Q: The target is an HVO-0163 N-terminal HTH domain-containing protein: MAESLLTSRERVLALVTSQPGLHLRELPRRLGLSLRSVRYHLEGLEESDRVTPHRSGRFARWFAAGAFSTEDRTLISALRVRGQRAILSELLREGPMRFASLEKATGLSSATLVQYLHRLSSDALIEAAEDRRYRLRDPSAIDLRLSLYRERFPDLLADAARQIFDEK

The starting minibinder is: SRRRRRAMNADDEEVLADLESLAAEAEDMDPDDLLELMDQIENLLDATGGEDPRAIDLFNRVERTYDRAVARAAR

Co-folded model of the target and the binder:
């Protein structure tokens, strides 16, 4: 395997580079390394400016340094969470939507939808609109970025690709 | 993040109640959504000094659910 030609640290960097925004907990399984070992390598890579965390509490999502803007890291992180990806997809397709419409369209429970709308708003990806609707803050920028990500990172949008791209 | 202990305030109690409600549906969640829930519980633990036994128990229960979900997907 190509992995037998790389050090563990090089394998961590290669995975983070090819699959941006993977959660810390996902890395050990994909690499066959312990969580302690992965943390050790990420710390070294961060200290040498090769990777950058996008922090959501203590369990960050990881990116190659210099490859993405803060806005890209925020969007990619949201797209990695199935329910958040579903909300963003519906808002991109349908425009501004009320809570009940999002609940029906995404199939998320009310509790999950409340939490994800709060997170997406805090991340400046969505905002309140008139008549108690939510909308994407910058739909054109998101649409452009999704098109670029689909080409370069095909696994990033796997569950949502049909809705975002096939219906446009 | 803060290391010092602080008591749960009313806002923290509301957050914990919301997370408990979400966790009641954990067995039906995709692994990606379970990771997000674990992150939210860890944020509460970090904000409240990491010692609230209800939040610790909740994290551990969701983590076990996540481990099972990942194991099923690997089969």
């Amino acid at each position: 395997m190509a992995e037998s030609l790389l050090t563990s640290r090089e394998r961590v960097l290669a995975l983070v580079t090819s699959q941006p925004g993977l959660h810390l907990r996902e890395l050990p399984r994909r690499l066959g390394l312990s969580l302690r070992s992965v943390r050790y390598h990420l710390e070294g890579l961060e200290e040498s400016d090769r990777v950058t965390p996008h922090r959501s509490g203590r369990f960050a999502r990881w990116f190659a340094a210099g490859a993405f803007s803060t806005e890209d890291r925020t969007l990619i992180s949201a797209l990695r969470v199935r329910g958040q990806r579903a909300i963003l997809s519906e808002l991109l397709r349908e425009g501004p939507m009320r809570f009940a419409s999002l609940e029906k369209a995404t199939g998320l429970s009310s509790a999950t939808l409340v939490q994800y709308l709060h997170r997406l708003s805090s991340d400046a990806l969505i905002e309140a609109a008139e008549d108690r609707r939510y909308r994407l803050r910058d739909p054109s920028a998101i649409d452009l970025r999704l098109s670029l990500y689909r080409e370069r990172f095909p696994d990033l949008l796997a569950d949502a690709a049909r809705q975002i791209f096939d219906e446009k | 993040s803060r290391r010092r202990r602080r008591a749960m305030n009313a806002d923290d109690e509301e957050v914990l109640a919301d997370l408990e409600s979400l966790a009641a549906e954990a067995e039906d969640m995709d692994p990606d959504d379970l990771l997000e829930l674990m992150d939210q519980i860890e944020n509460l633990l970090d904000a409240t000094g990491g010692e609230d036994p209800r939040a610790i128990d909740l994290f551990n229960r969701v983590e076990r659910t996540y481990d099972r979900a990942v194991a099923r997907a690997a089969r």

A: All structures and effects on binding here are a model's predictions, presumably reasonable but not measured.

Q: What does the replacement Asp18Glu do in the binder's first helix?

A: It is predicted to be neutral. Neither side chain keeps steady contact with the target. The starting design remains the reference, the best design so far, on which each step is built.

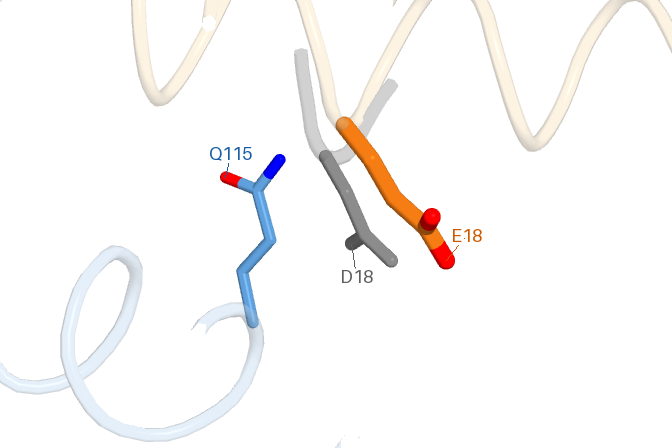
Asp18Glu near target Gln115, with the old side chain gray, the new one orange and target residues blue. Throughout, dashed lines are the polar contacts of just the one model drawn; a bond that most other predictions lack is treated as absent in the text.

Q: What about Ser21Phe, Glu36Gln and Asp46Gln together?

A: Predicted binding is reduced, so the reference stays. Phe21 and Gln46 make fuller contact with target Ala111 and Arg58, respectively. In the second helix, Gln36 still touches target Val81 but loses glutamate's contact with Tyr116 and salt bridge to Arg119. That loss may matter, though no single replacement can be blamed.

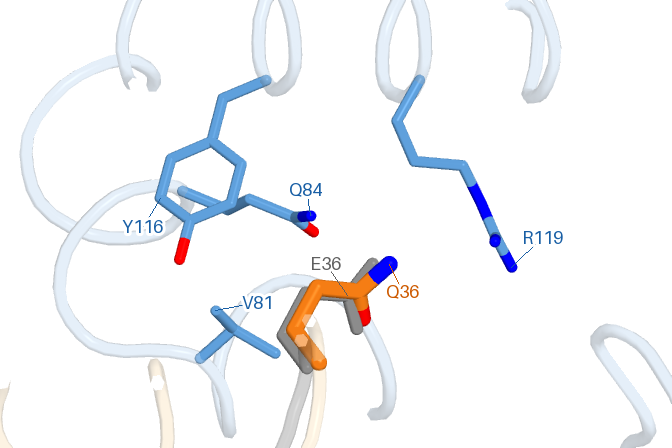
Glu36Gln with target Val81, Gln84, Tyr116 and Arg119.

Q: And Leu22Lys, in the first helix?

A: It is expected to hurt and is dropped. Leucine rests against target Ala111, Thr112 and Gln115, whereas lysine only hydrogen-bonds to Thr112. The binder shifts, gaining some contacts but losing others, including Asp33's bond to the backbone of target Gly83. This spot probably prefers a nonpolar side chain.

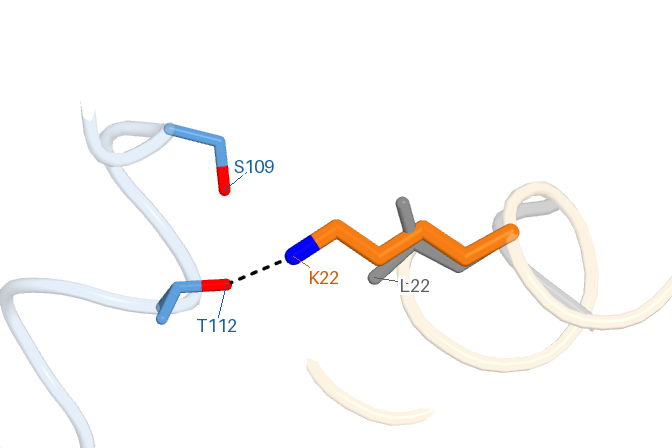
Leu22Lys with target Ser109 and Thr112, the old binder overlaid on the new pose.

Q: What does Glu36Asp do?

A: Predicted binding is unchanged, as is the reference. The shorter acid loses contact with target Tyr116 but still reaches Val81 and pairs with Arg119, which apparently compensates well enough.

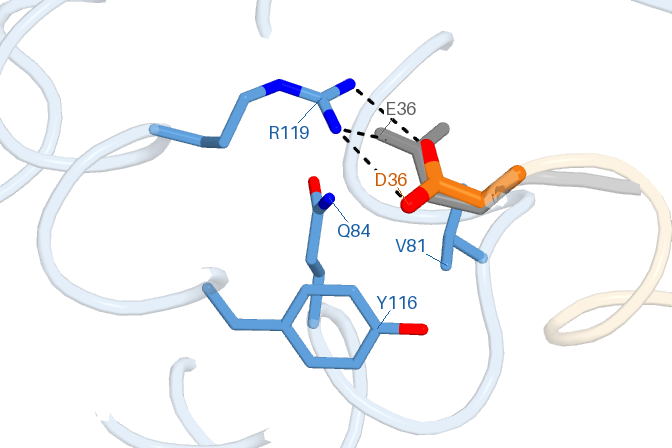
Glu36Asp with target Val81, Gln84, Tyr116 and Arg119.

Q: And Glu36Phe?

A: Computed binding goes up, making this the new reference. The salt bridge disappears, but the ring lies against target Val81, Tyr116 and Arg119. A valine, an aromatic ring and arginine's long stem offer considerable nonpolar surface, and covering it plausibly outweighs the charge pair. Binder Asp67 also gains a salt bridge to target Arg25.

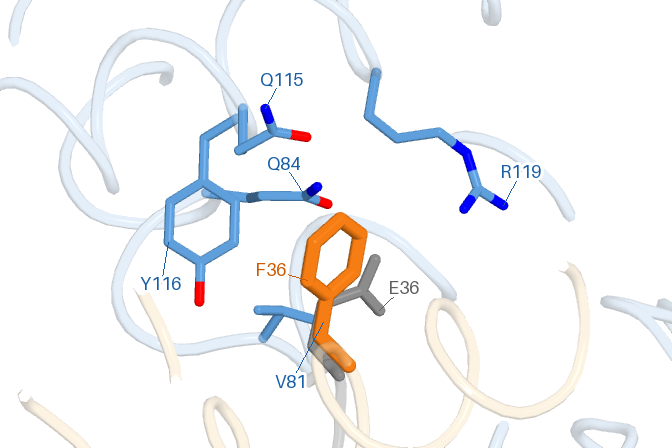
Glu36Phe with target Val81, Gln84, Gln115, Tyr116 and Arg119.

Q: How does Asp33Met fare, a helical turn away?

A: It is predicted to be deleterious and is not kept. Aspartate forms a salt bridge with target Arg82 and hydrogen bonds with Tyr116 and the Gly83 backbone. Methionine instead leans on target Thr112, Gln115 and Tyr116, bonding to the last through backbone. That packing seems a poor substitute for the carboxylate's polar network.

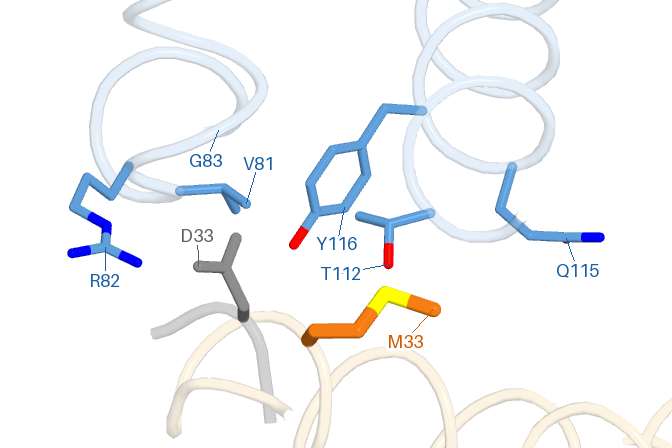
Asp33Met with target Val81, Arg82, Gly83, Thr112, Gln115 and Tyr116.

Q: What about Val70Ala, in the third helix?

A: The prediction is neutral, and Val70 stays. Valine sits against target Arg29 while alanine only grazes it, suggesting that this contact contributes little.

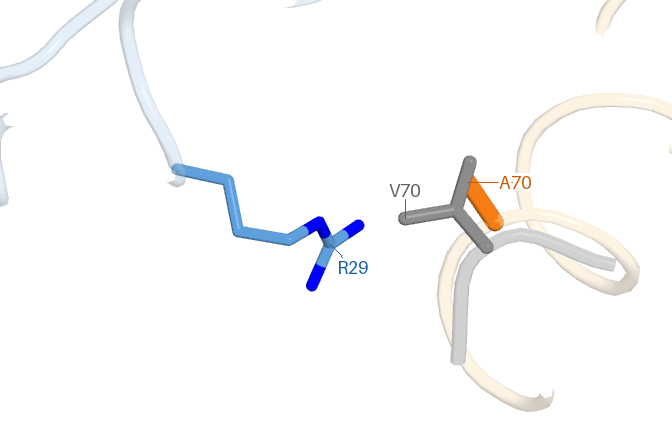
Val70Ala with target Arg29.

Q: What happens with Asp32Ile, Asp39Ile and Glu42Thr, all in the second helix?

A: Predicted binding is greatly reduced, and the reference stands. There, Asp32 touches target Arg80 and lies near the like-charged Glu26, Asp39 hydrogen-bonds to target His23, and Glu42 pairs with target Arg58. The variant cannot be placed reliably, so its contacts are unknown. Stripping acids from a partner of this arginine-rich surface may be costly, but their individual shares are unclear.

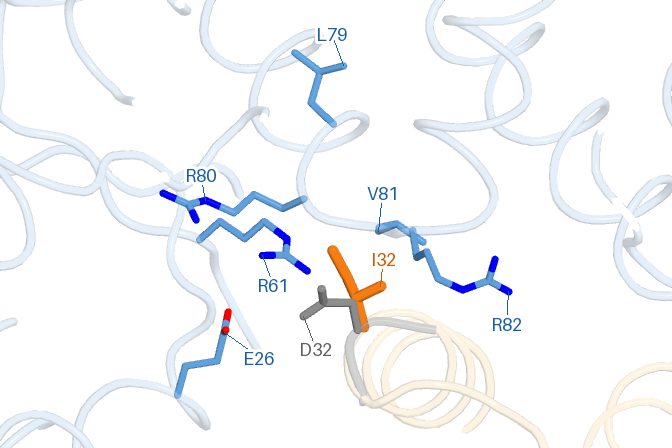
Asp32Ile overlaid on the earlier pose, with target Glu26, Arg61, Leu79, Arg80, Val81 and Arg82.

Q: And Tyr66Thr, in the third helix?

A: It is expected to hurt badly, so Tyr66 stays. Tyrosine only brushes target Arg25 and Glu26, and threonine makes no lasting contact. Binder Asp67 loses its salt bridge to Arg25, but the contacts hardly explain so large a drop. The ring might support the binder's own fold.

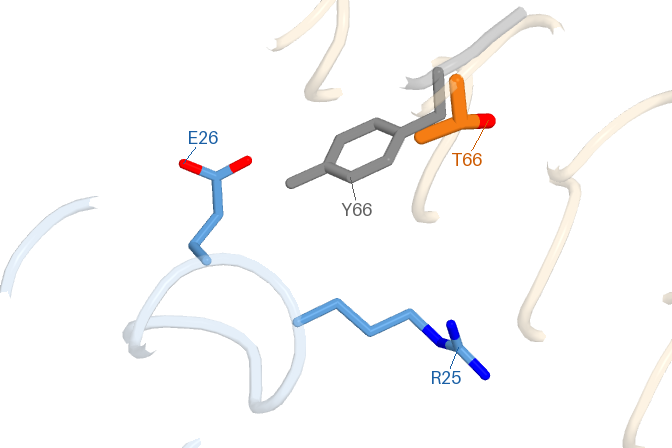
Tyr66Thr with target Arg25 and Glu26.

Q: What do Asp30Glu, Leu35Trp and Phe59Tyr do together?

A: Computed binding goes down sharply, and all are discarded. In the reference, the loop residue Asp30 touches target Arg82, Leu35 nestles against target His23, Arg25 and Glu26, and binder Phe59 meets the target's own Phe59. The variant has no dependable pose. Tryptophan could be too bulky for leucine's place, but this step cannot isolate that.

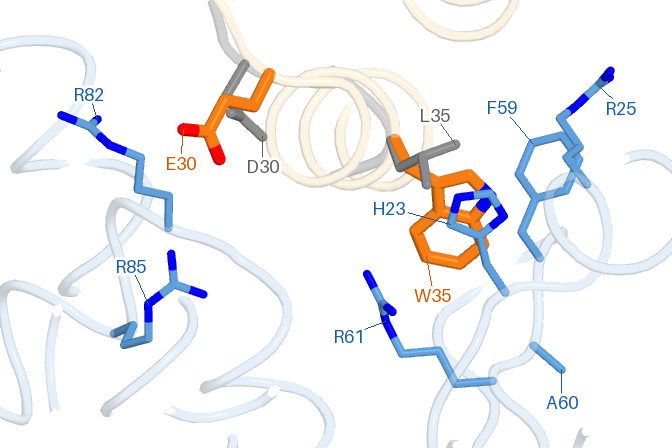
Leu35Trp and Asp30Glu with target His23, Arg25, Phe59, Ala60, Arg61, Arg82 and Arg85.

Q: How about Gln40Asp, in the second helix?

A: Predicted binding is reduced, so Gln40 remains. Glutamine skims target Ser56 and Arg119, while aspartate hydrogen-bonds to target Gln115. Other contacts rearrange, and binder Glu25 loses its bond to target Thr112, but no clear cause emerges. A new hydrogen bond does not guarantee a gain.

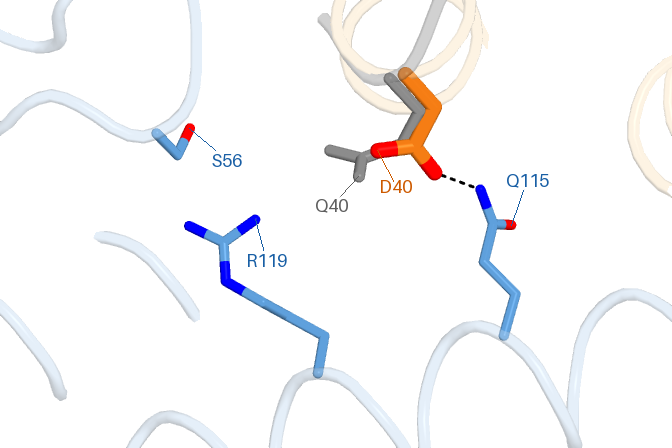
Gln40Asp with target Ser56, Gln115 and Arg119.

Q: What does Glu42Asn do alone?

A: It is predicted to be neutral, leaving the reference in place. The salt bridge to target Arg58 becomes a hydrogen bond, and contact with target Phe59 persists. An uncharged polar partner seems sufficient here.

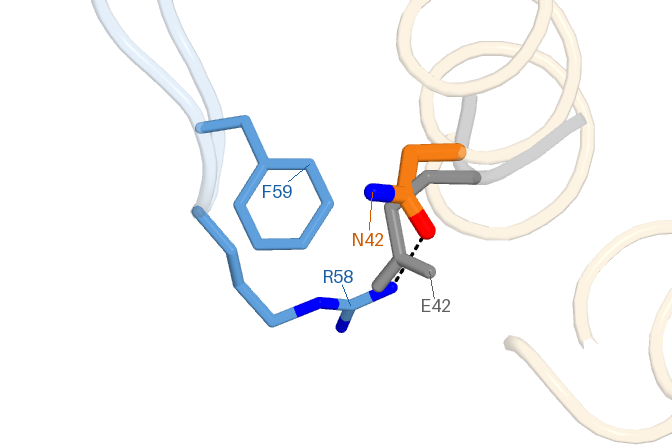
Glu42Asn with target Arg58 and Phe59.

Q: And Asp33Asn?

A: It is predicted to be strongly deleterious, and Asp33 is retained. Asparagine keeps the hydrogen bond to target Tyr116 but loses the links to Arg82 and the Gly83 backbone. It is nearly aspartate's shape, so together with the methionine result this points to a need for the carboxylate itself.

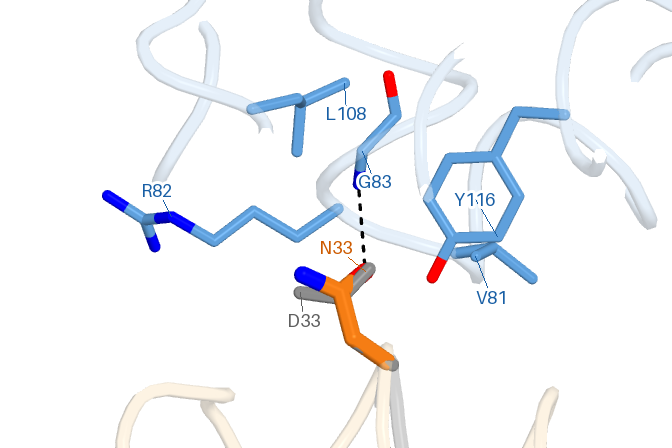
Asp33Asn with target Val81, Arg82, Gly83, Leu108 and Tyr116.

Q: What about Ala74Asn, near the binder's C-terminus?

A: Predicted binding is unchanged, and the replacement is set aside. Alanine has no steady target contact, and asparagine only just reaches target Arg29.

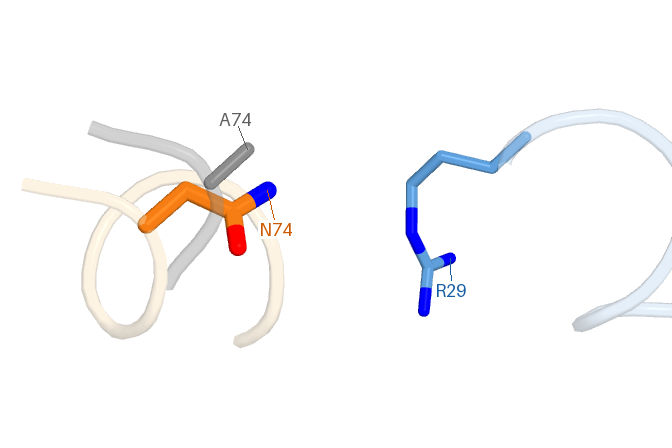
Ala74Asn with target Arg29.

Q: And Ala74Val?

A: This is also expected to be neutral, so Ala74 stays. Valine does settle against target Arg29, but as at binder position 70, touching that arginine seems to count for little.

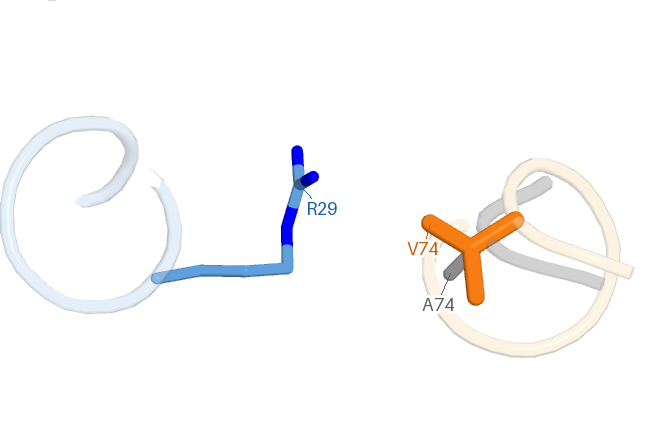
Ala74Val with target Arg29.

Q: What does Leu22Val do?

A: It is predicted to be beneficial and joins Phe36 in the reference. Leucine at this point touches target Ala111 and Gln115, while valine touches Ala111 and Thr112. Unlike lysine, it keeps the position nonpolar, and its compact shape may seat the helices better. Among other shifts, binder Met38 now meets target Arg25.

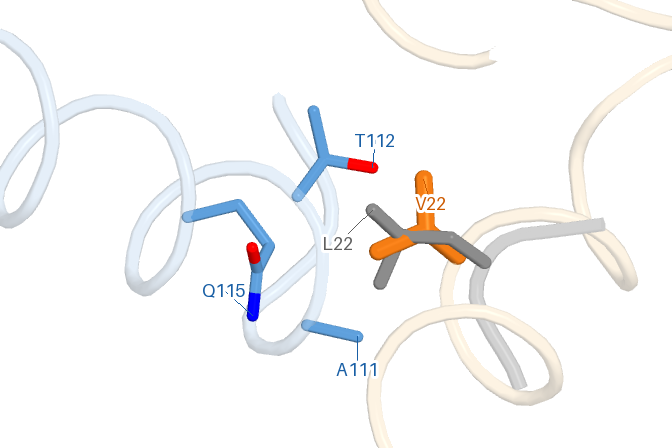
Leu22Val with target Ala111, Thr112 and Gln115.

Q: How do Asp30His, Asp32Glu and Asn43Glu fare together?

A: Predicted binding is improved, and all are carried forward. His30 still touches target Arg82 but gives up aspartate's salt bridge. Glu32 stays near target Glu26 and Arg80, and now also reaches Val81, hydrogen-bonds to the Arg82 backbone and pairs with Arg85. Glu43 trades asparagine's bonds to the backbone of target Ser56 and Arg58 for a salt bridge with Arg119. Binder Gln40 also gains a bond to target Gln115. The new charge pairs are a plausible cause, though the credit cannot be divided.

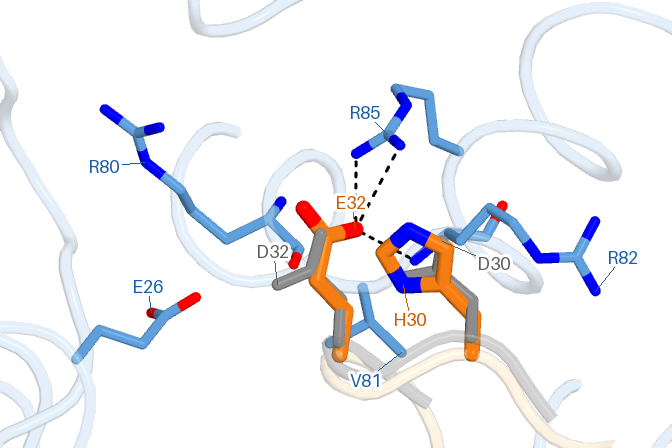
Asp32Glu and Asp30His with target Glu26, Arg80, Val81, Arg82 and Arg85.

Q: And Ser21Phe, Gln40Asn and Phe59Glu together?

A: Computed binding goes down, and the reference holds. Phe21 presses on target Ala111, which serine only grazes. Asn40 keeps the bond to target Gln115 and adds one to Arg119. Glu59 pairs with target Arg58, where phenylalanine brushed Arg25. These apparent gains leave the decline unexplained. Ser21Phe appears in both this and an earlier unfavorable combination, but never alone.

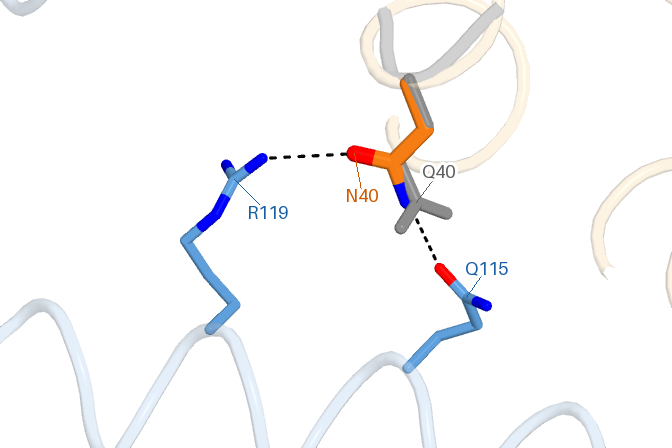
Gln40Asn with target Gln115 and Arg119.

Q: Which design is best overall?

A: The one carrying Leu22Val, Asp30His, Asp32Glu, Glu36Phe and Asn43Glu. Its predicted binding is much improved over the start, and its interface is modelled with confidence.

Its sequence is: SRRRRRAMNADDEEVLADLESVAAEAEDMHPEDLLFLMDQIEELLDATGGEDPRAIDLFNRVERTYDRAVARAAR

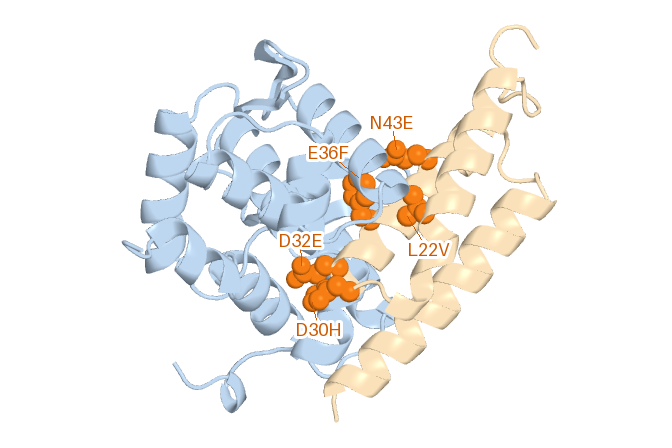
The whole final complex, with the target pale blue, the binder pale orange and side chains that differ from the start as orange spheres.

Q: What does this target want from a binder?

A: The predictions favor an acidic second helix with well-placed nonpolar side chains. Binder position 33 needs aspartate, which in the final design hydrogen-bonds to target Tyr116 and the Gly83 backbone, although its Arg82 salt bridge is no longer seen. Position 36 does best with phenylalanine against target Val81, Tyr116 and Arg119, and position 22 with a compact valine against target Ala111 and Thr112.

Glutamates at binder positions 32 and 43, reaching target Arg85 and Arg119, are favored as a package with His30. Binder Leu35 and Asp39 meet target His23 and seem worth keeping, though neither is changed alone. Position 42 accepts glutamate or asparagine beside target Arg58, while 18, 70 and 74 tolerate the replacements tried.

The predictions argue against lysine at 22, methionine or asparagine at 33, aspartate at 40, threonine in place of Tyr66, and removing several of the second helix's acids at once.